Designing an antibody against the thioesterase YciA

The target is acyl-CoA thioester hydrolase YciA, an enzyme that cleaves acyl groups from coenzyme A. The site in question spans a loop, a helix and neighbouring strands, and the binder is an antibody Fv. Structures and outcomes alike come from computer prediction, and none has been checked by experiment.

Target sequence: MRFHSRKWVKPGDLNANETLFGGRVLAWIDEEAALYSIIQLENKKVVTKYMSEINFMSTAVKGDIIEIGIEVVKFGKTSLTLNCEVRNKMTRETIVTVDNIIMVNLGPDGKPAPHGKTKVEYVRDRLASED

Starting antibody: VH: EVQLVQSGAEVKKPGESLKISCKGSGYSVSTSFIGWVRQMPGKGLEWMGIILQGNGDTRYSPSFQGQVTISADKSITTAYLQWSSLKASDTAMYYCARYEFYSIDSPTYWGQGTLVTVSS VL: DIVMTQTPLSSPVTLGQPASISCRSSQSLVDHYGFNLLSWLQQRPGQPPRLLIYKGSNRASGVPDRFSGSGAGTDFTLKISRVEAEDVGVYYCMQLLEFPLTFGGGTKVEIK

Folding the sequences together gives this model.
Amino acid sequence: MRFHSRKWVKPGDLNANETLFGGRVLAWIDEEAALYSIIQLENKKVVTKYMSEINFMSTAVKGDIIEIGIEVVKFGKTSLTLNCEVRNKMTRETIVTVDNIIMVNLGPDGKPAPHGKTKVEYVRDRLASED
Amino acid sequence: EVQLVQSGAEVKKPGESLKISCKGSGYSVSTSFIGWVRQMPGKGLEWMGIILQGNGDTRYSPSFQGQVTISADKSITTAYLQWSSLKASDTAMYYCARYEFYSIDSPTYWGQGTLVTVSS
Amino acid sequence: DIVMTQTPLSSPVTLGQPASISCRSSQSLVDHYGFNLLSWLQQRPGQPPRLLIYKGSNRASGVPDRFSGSGAGTDFTLKISRVEAEDVGVYYCMQLLEFPLTFGGGTKVEIK
Repeated sequence: MRFHSRKWVKPGDLNANETLFGGRVLAWIDEEAALYSIIQLENKKVVTKYMSEINFMSTAVKGDIIEIGIEVVKFGKTSLTLNCEVRNKMTRETIVTVDNIIMVNLGPDGKPAPHGKTKVEYVRDRLASED
Repeated sequence: EVQLVQSGAEVKKPGESLKISCKGSGYSVSTSFIGWVRQMPGKGLEWMGIILQGNGDTRYSPSFQGQVTISADKSITTAYLQWSSLKASDTAMYYCARYEFYSIDSPTYWGQGTLVTVSS
Repeated sequence: DIVMTQTPLSSPVTLGQPASISCRSSQSLVDHYGFNLLSWLQQRPGQPPRLLIYKGSNRASGVPDRFSGSGAGTDFTLKISRVEAEDVGVYYCMQLLEFPLTFGGGTKVEIK
């Protein structure tokens, strides 16, 4: 699991009980999953098909710094299966886990298309190879 | 198929309590948002608040904060809107709407509405 | 709070003629991804609201192609290319960028 994103919990992110709104966290997870998949599949046309097995473990409050981690579980033919952990950066306490996120790679016609990827690559200079 | 079925019309007196319901079917509770909308007779739509059914988290419009309670029972896929003491000005139609998780910027499905009449 | 202003308040139209409804927000509705978080709803007489357009310009499932949304930032337009009898009702814009979510005042479309 690599934690690539950090969010500062702001007053606008809170529920009526002044803890981090679960809906805000789900939106952050969806964003991170999409960005992760776009980068890994080298295609901007990626959509979230499905999220399940979402576990709300603890809360966060205003001023907390949280981090979002993504891990690839499976490379499908036209899809990427991820899991996710959101945790407090300072205490490392888990806030939310998502054990099943399915991202779909789309072709120019907007239909599922093979992406040809079989392994994760974390290459800093991926786009600097020849241009 | 997603459906939202609201409880029936209510006729009440000022000072009485009320709890109306929005029962959903055909979707997963853990990622579902249910929003409540008021429409006073002859008037436009007013957003009251929203609940994430999966964990019970709520957000309210400032105009309705402290005036109503939004809650949910995820075991029966039902969201609630509740008043502890009704006023005549609460006479309105109340709608629930479900937001699709992957399209949280659009209330795709709506309940049929619950008419609440508060009069002496 | 984001204020949503709709014009006109009433739009009487002849059957088969176009209608155009304007919605202006007090601040930009563009999110971090560049999406315009603006929806259009239709409410036929005696019915609940129905989603027509989301993210400024995308038609919801089952919405006829005579409905189109355009605009960006603070200025949005809903167009009905040829008004039919079933299009009578009140149309609302709604911003979904920040809480509290807010509606425009509504535009009544009716056949004259």

Residues are numbered sequentially along each chain, without an antibody numbering scheme. At the start, heavy-chain CDR-H2 lies against target N15, A16, F21, G22, L26 and F56, while CDR-H3 reaches the target strand from T48 to M51. The light chain touches target F21 and E31.

What happens with heavy-chain S30→A/R59→Y? The mutant scores below the starting design, which remains the running best. S30 in CDR-H1 only grazes target I54 and F56, but R59 in CDR-H2 hydrogen-bonds to the backbone of target G12 and L14 and rests on N15 and F21. The mutant cannot be placed reliably on the target, so the loss of arginine's hydrogen bonds is only a plausible cause.

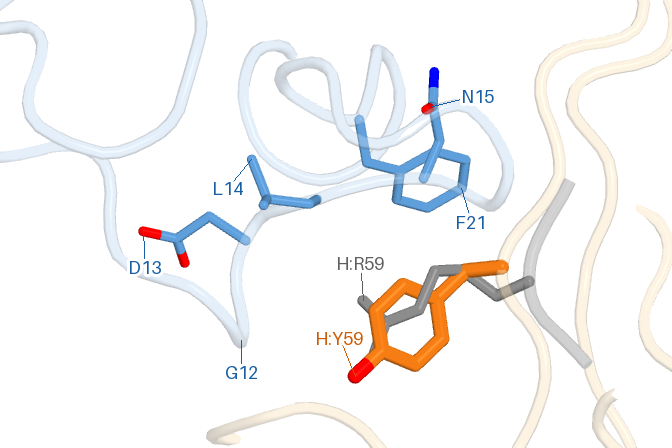
Heavy-chain R59→Y, with the old side chain in gray, the new one in orange, and target residues including G12, L14, N15 and F21 in blue. Here and below, any dashes link polar atoms that lie close in one sampled model; the description keeps to bonds found in a majority of the models.

How does heavy-chain Y102→N/light-chain Y33→F fare? It scores about level with the running best and is not kept. In CDR-H3, Y102 lies along target T48 to M51 and hydrogen-bonds to the M51 backbone, whereas the shorter asparagine bonds to target D30. In CDR-L1, phenylalanine retains the contact with target E31 and adds A34. These gains may offset the lost strand contacts.

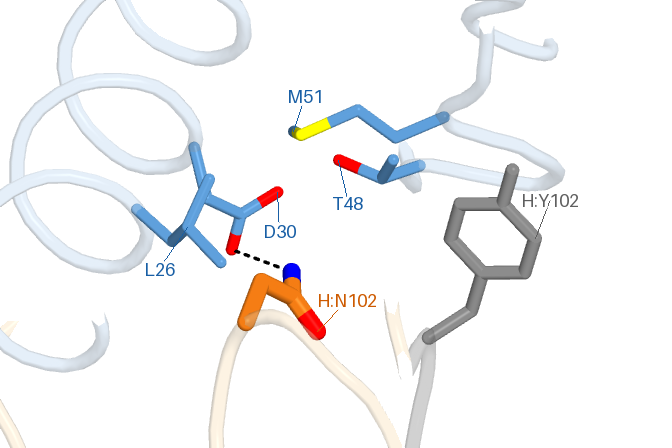
Heavy-chain Y102→N near target L26, D30, T48 and M51, with the old binder laid onto the new pose.

What about heavy-chain S30→Y/Y102→E? This mutant scores far below the running best, and its position on the target is uncertain. Glutamate removes the ring that covers the target strand and may be repelled by nearby target D30. A bulky tyrosine at heavy-chain position 30 could also crowd the edge of the site.

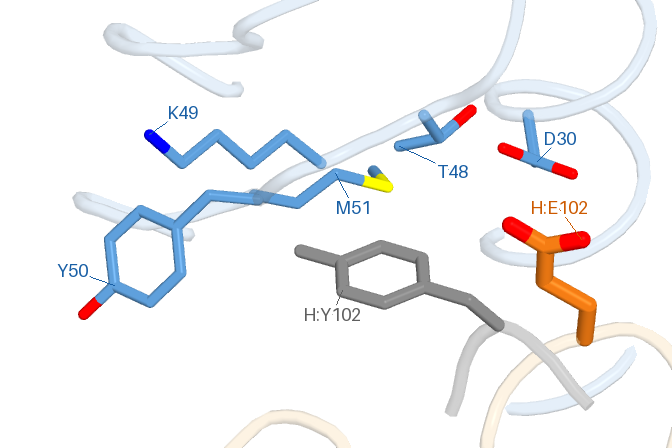
Heavy-chain Y102→E beside target D30 and T48 to M51.

What comes of heavy-chain I104→L/light-chain H32→F? The pair scores above the running best, and both replacements are carried forward. Neither side chain at position 104 of CDR-H3 touches the target consistently. In CDR-L1, H32 has no stable contact either, but phenylalanine settles against target E31 and L35, suggesting that a nonpolar ring suits this face of the helix. Next door, light-chain Y33 leaves target E31 and now hydrogen-bonds to D30.

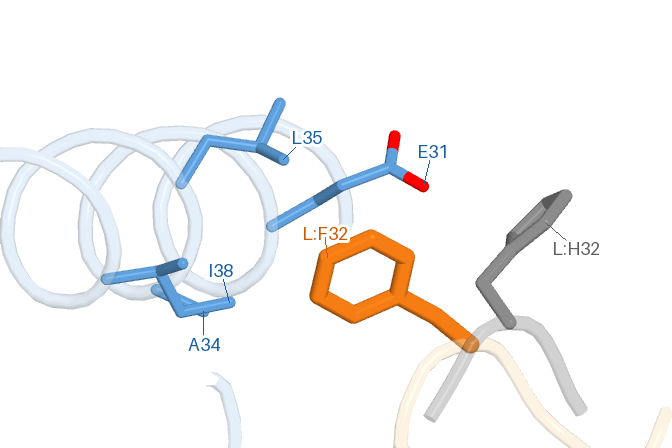
Light-chain H32→F near target E31, A34 and L35, with the old binder laid onto the new pose.

Where does heavy-chain T31→D/light-chain Y33→V land? It scores far below the new running best and yields no dependable pose. T31 in CDR-H1 rests on target M51 and I54, hydrophobic neighbours that probably suit a charge poorly. Light-chain Y33 touches target A34 and bonds to both the side chain and backbone of D30, and valine has neither its reach nor its hydroxyl. Either change could account for the drop.

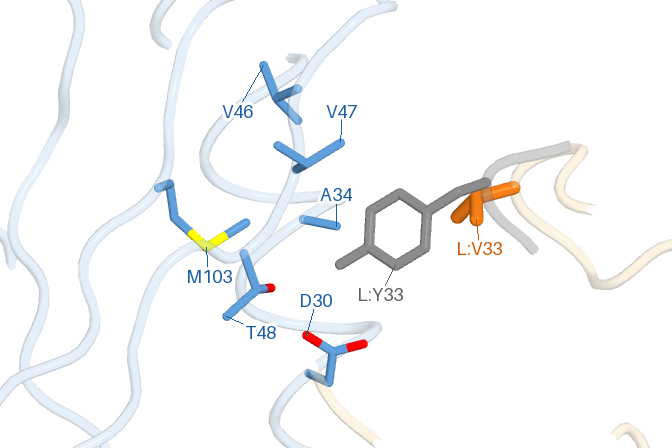
Light-chain Y33→V near target D30, A34, V46, V47 and T48, with the mutant laid onto the earlier pose.

How does heavy-chain F33→Y/F101→Q compare? It also scores far below the running best, with no clear placement. F33 in CDR-H1 sits against target F21 and G23, and F101 in CDR-H3 against target L26 and A27. Both replacements bring polar groups to these nonpolar contacts, which is likely to be costly unless they find hydrogen-bond partners.

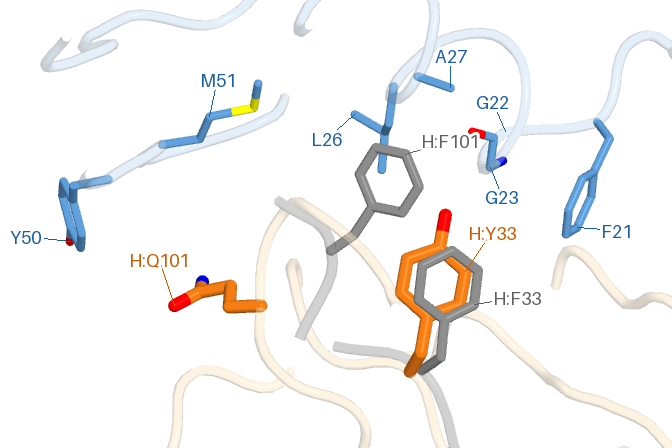
Heavy-chain F33→Y/F101→Q near target F21, G23, L26 and A27, with the mutant laid onto the earlier pose.

What does light-chain F32→H/F99→P do? The result scores below the running best. Histidine still touches target E31 but loses L35, and light-chain Y33 loses a hydrogen bond to target D30. In CDR-L3, proline gives up the contact that F99 makes with target F21. This fits a useful role for light-chain F32, although the two replacements cannot be judged separately.

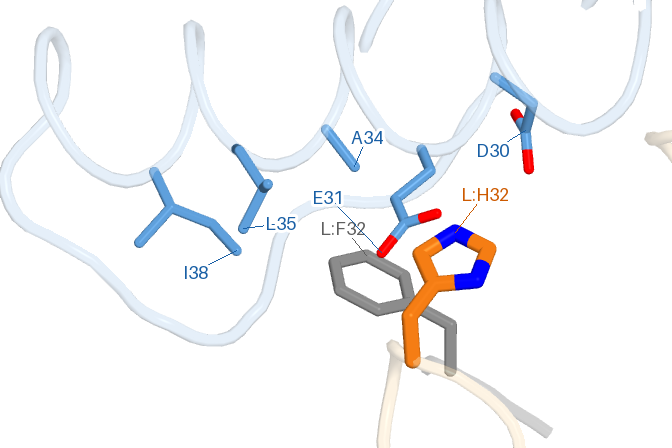
Light-chain F32→H beside target D30, E31, A34 and L35.

And heavy-chain F33→Y/L52→F? This pair scores far below the running best. L52 in CDR-H2 fits among target G22, L26 and F56, close to where heavy-chain F33 meets target F21 and G23. Glycines let side chains come right up to the backbone, so enlarging both residues may overfill the space, though the mutant's pose is too uncertain to show this.

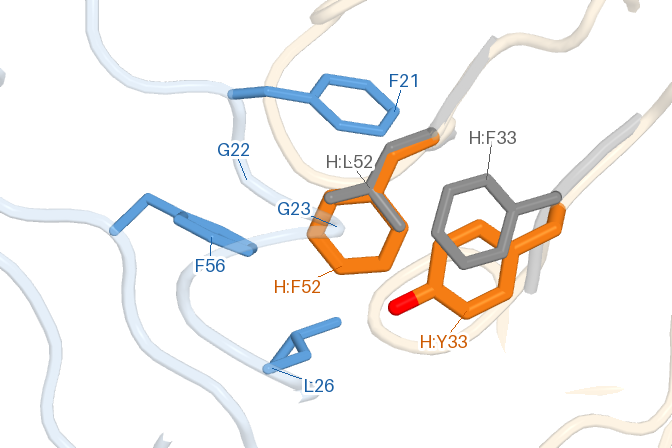
Heavy-chain F33→Y/L52→F near target F21, G22, G23, L26 and F56, with the mutant laid onto the earlier pose.

What is the effect of heavy-chain S30→L/N55→L? The mutant scores far below the running best and cannot be positioned with confidence. In the running best, S30 touches target I54, and N55 in CDR-H2 touches target F56. Leucine would seem to suit both hydrophobic partners, so the contacts do not explain the result.

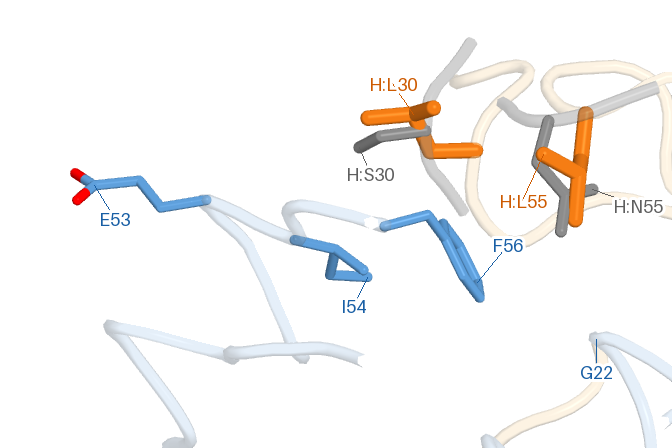
Heavy-chain S30→L/N55→L beside target I54 and F56.

How does heavy-chain T58→D/R59→T turn out? It scores below the running best, again without a trustworthy pose. T58 bonds to target A16 backbone to backbone, which aspartate could in principle also do. R59 reaches the target G12 backbone and lies on F21, and threonine is probably too short for that. Removing the positive charge near target R24 is not enough to make this pair favorable.

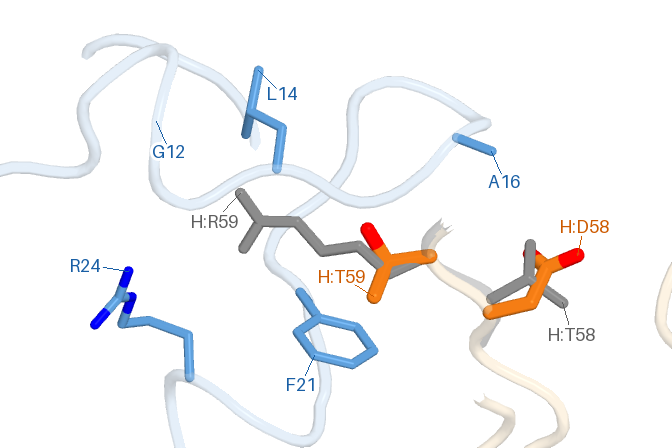
Heavy-chain T58→D/R59→T near target G12, A16, F21 and R24.

What follows from heavy-chain F33→Y/S103→I? It scores far below the running best, and its placement is unresolved. S103 in CDR-H3 has no consistent target contact, so suspicion falls on the hydroxyl added beside target F21 and G23. All three mutants carrying F33→Y fall steeply, although none tests it alone.

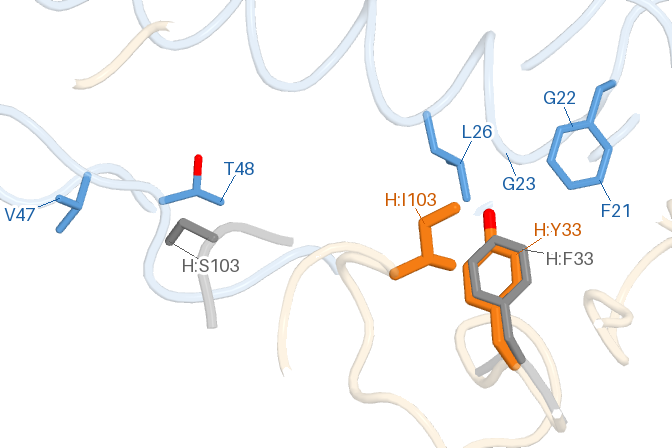
Heavy-chain F33→Y/S103→I near target F21, G23, V47 and T48, with the mutant laid onto the earlier pose.

Where does heavy-chain I50→F/L52→T stand? This CDR-H2 mutant scores far below the running best and has no reliable pose. I50 only brushes target F21, and there may be no room for a ring in its place. Threonine is smaller and more polar than L52 and probably covers target G22, L26 and F56 less well. With both larger and smaller substitutes faring badly in pairs, position 52 may need leucine's particular shape.

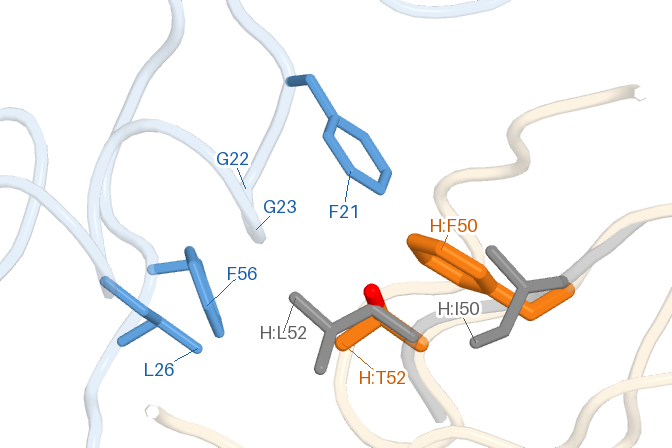
Heavy-chain I50→F/L52→T near target F21, G22, L26 and F56, with the mutant laid onto the earlier pose.

What about heavy-chain G54→N/light-chain N36→D? It scores above the running best and takes its place, with both replacements retained. G54 in CDR-H2 hardly reaches target F56, whereas asparagine has a side chain to lay against the ring. Position 36 in CDR-L1 makes no lasting target contact before or after, and heavy-chain T31 loses its contact with target I54. Fuller coverage of F56 is the likeliest visible reason for the gain.

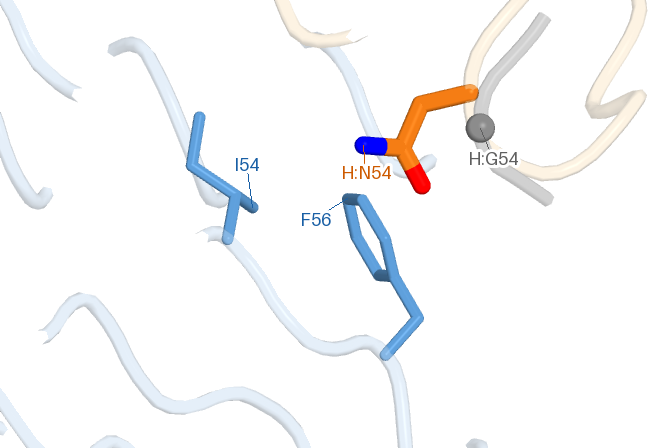
Heavy-chain G54→N beside target I54 and F56.

How does heavy-chain Y102→L/P107→R fare? This CDR-H3 mutant scores above the running best, and both replacements are kept. Y102 by now rests on target D30, T48 and Y50, while leucine sits on Y50 and M51, a good match for its nonpolar side chain. Position 107 has no regular target contact in either form. Elsewhere, heavy-chain L104 gains contacts with target V47 and T48, and heavy-chain I50 with target F21. The smaller residue at 102, the loss of proline, or both may let the loop settle along the strand.

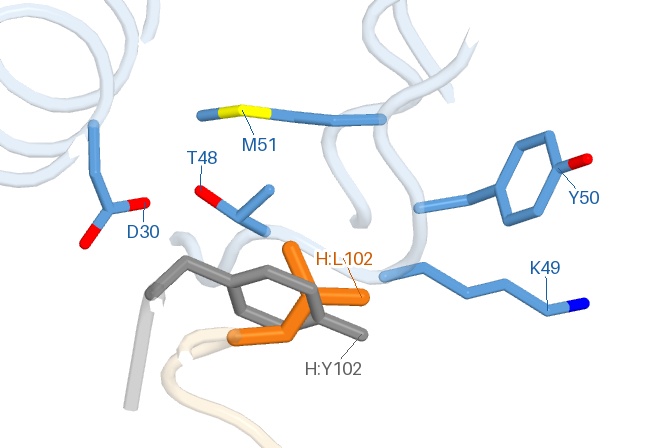
Heavy-chain Y102→L beside target D30 and T48 to M51.

That mutant is the best overall. It carries heavy-chain G54→N/Y102→L/I104→L/P107→R and light-chain H32→F/N36→D, and it scores far above the start, with moderate confidence in its predicted interface.

Final antibody: VH: EVQLVQSGAEVKKPGESLKISCKGSGYSVSTSFIGWVRQMPGKGLEWMGIILQNNGDTRYSPSFQGQVTISADKSITTAYLQWSSLKASDTAMYYCARYEFLSLDSRTYWGQGTLVTVSS VL: DIVMTQTPLSSPVTLGQPASISCRSSQSLVDFYGFDLLSWLQQRPGQPPRLLIYKGSNRASGVPDRFSGSGAGTDFTLKISRVEAEDVGVYYCMQLLEFPLTFGGGTKVEIK

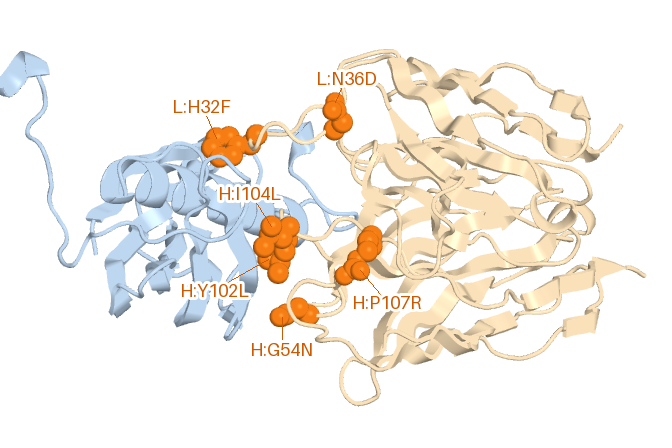
The whole final complex, with the target in pale blue, the binder in pale orange and the side chains that differ from the start as orange spheres.

What does this target want from a binder? The predictions favor a close nonpolar fit around target F21, G22, G23 and L26, supplied by heavy-chain F33, L52 and F101, with heavy-chain I50 and light-chain F99 also meeting F21. Beside this patch, heavy-chain D57, T58 and R59 hydrogen-bond to target N15, A16 and G12 respectively, while heavy-chain N54 and N55 cover target F56.

Along the target strand from V47 to M51, the favored design has leucines at heavy-chain 102 and 104, with S103 between them bonding to the target T48 backbone. On the helix, it has a nonpolar ring at light-chain 32 against target A34 and L35, and a tyrosine at light-chain 33 bonding to target D30 and T48.

Because replacements come in pairs, the warnings about single positions are tentative. In the heavy chain, the predictions argue against a hydroxyl on F33, resizing L52, replacing R59, a polar residue at 101, an acidic one at 31 or 102, and larger hydrophobic residues at 30 and 55. In the light chain, they favor keeping the rings of F32, Y33 and F99.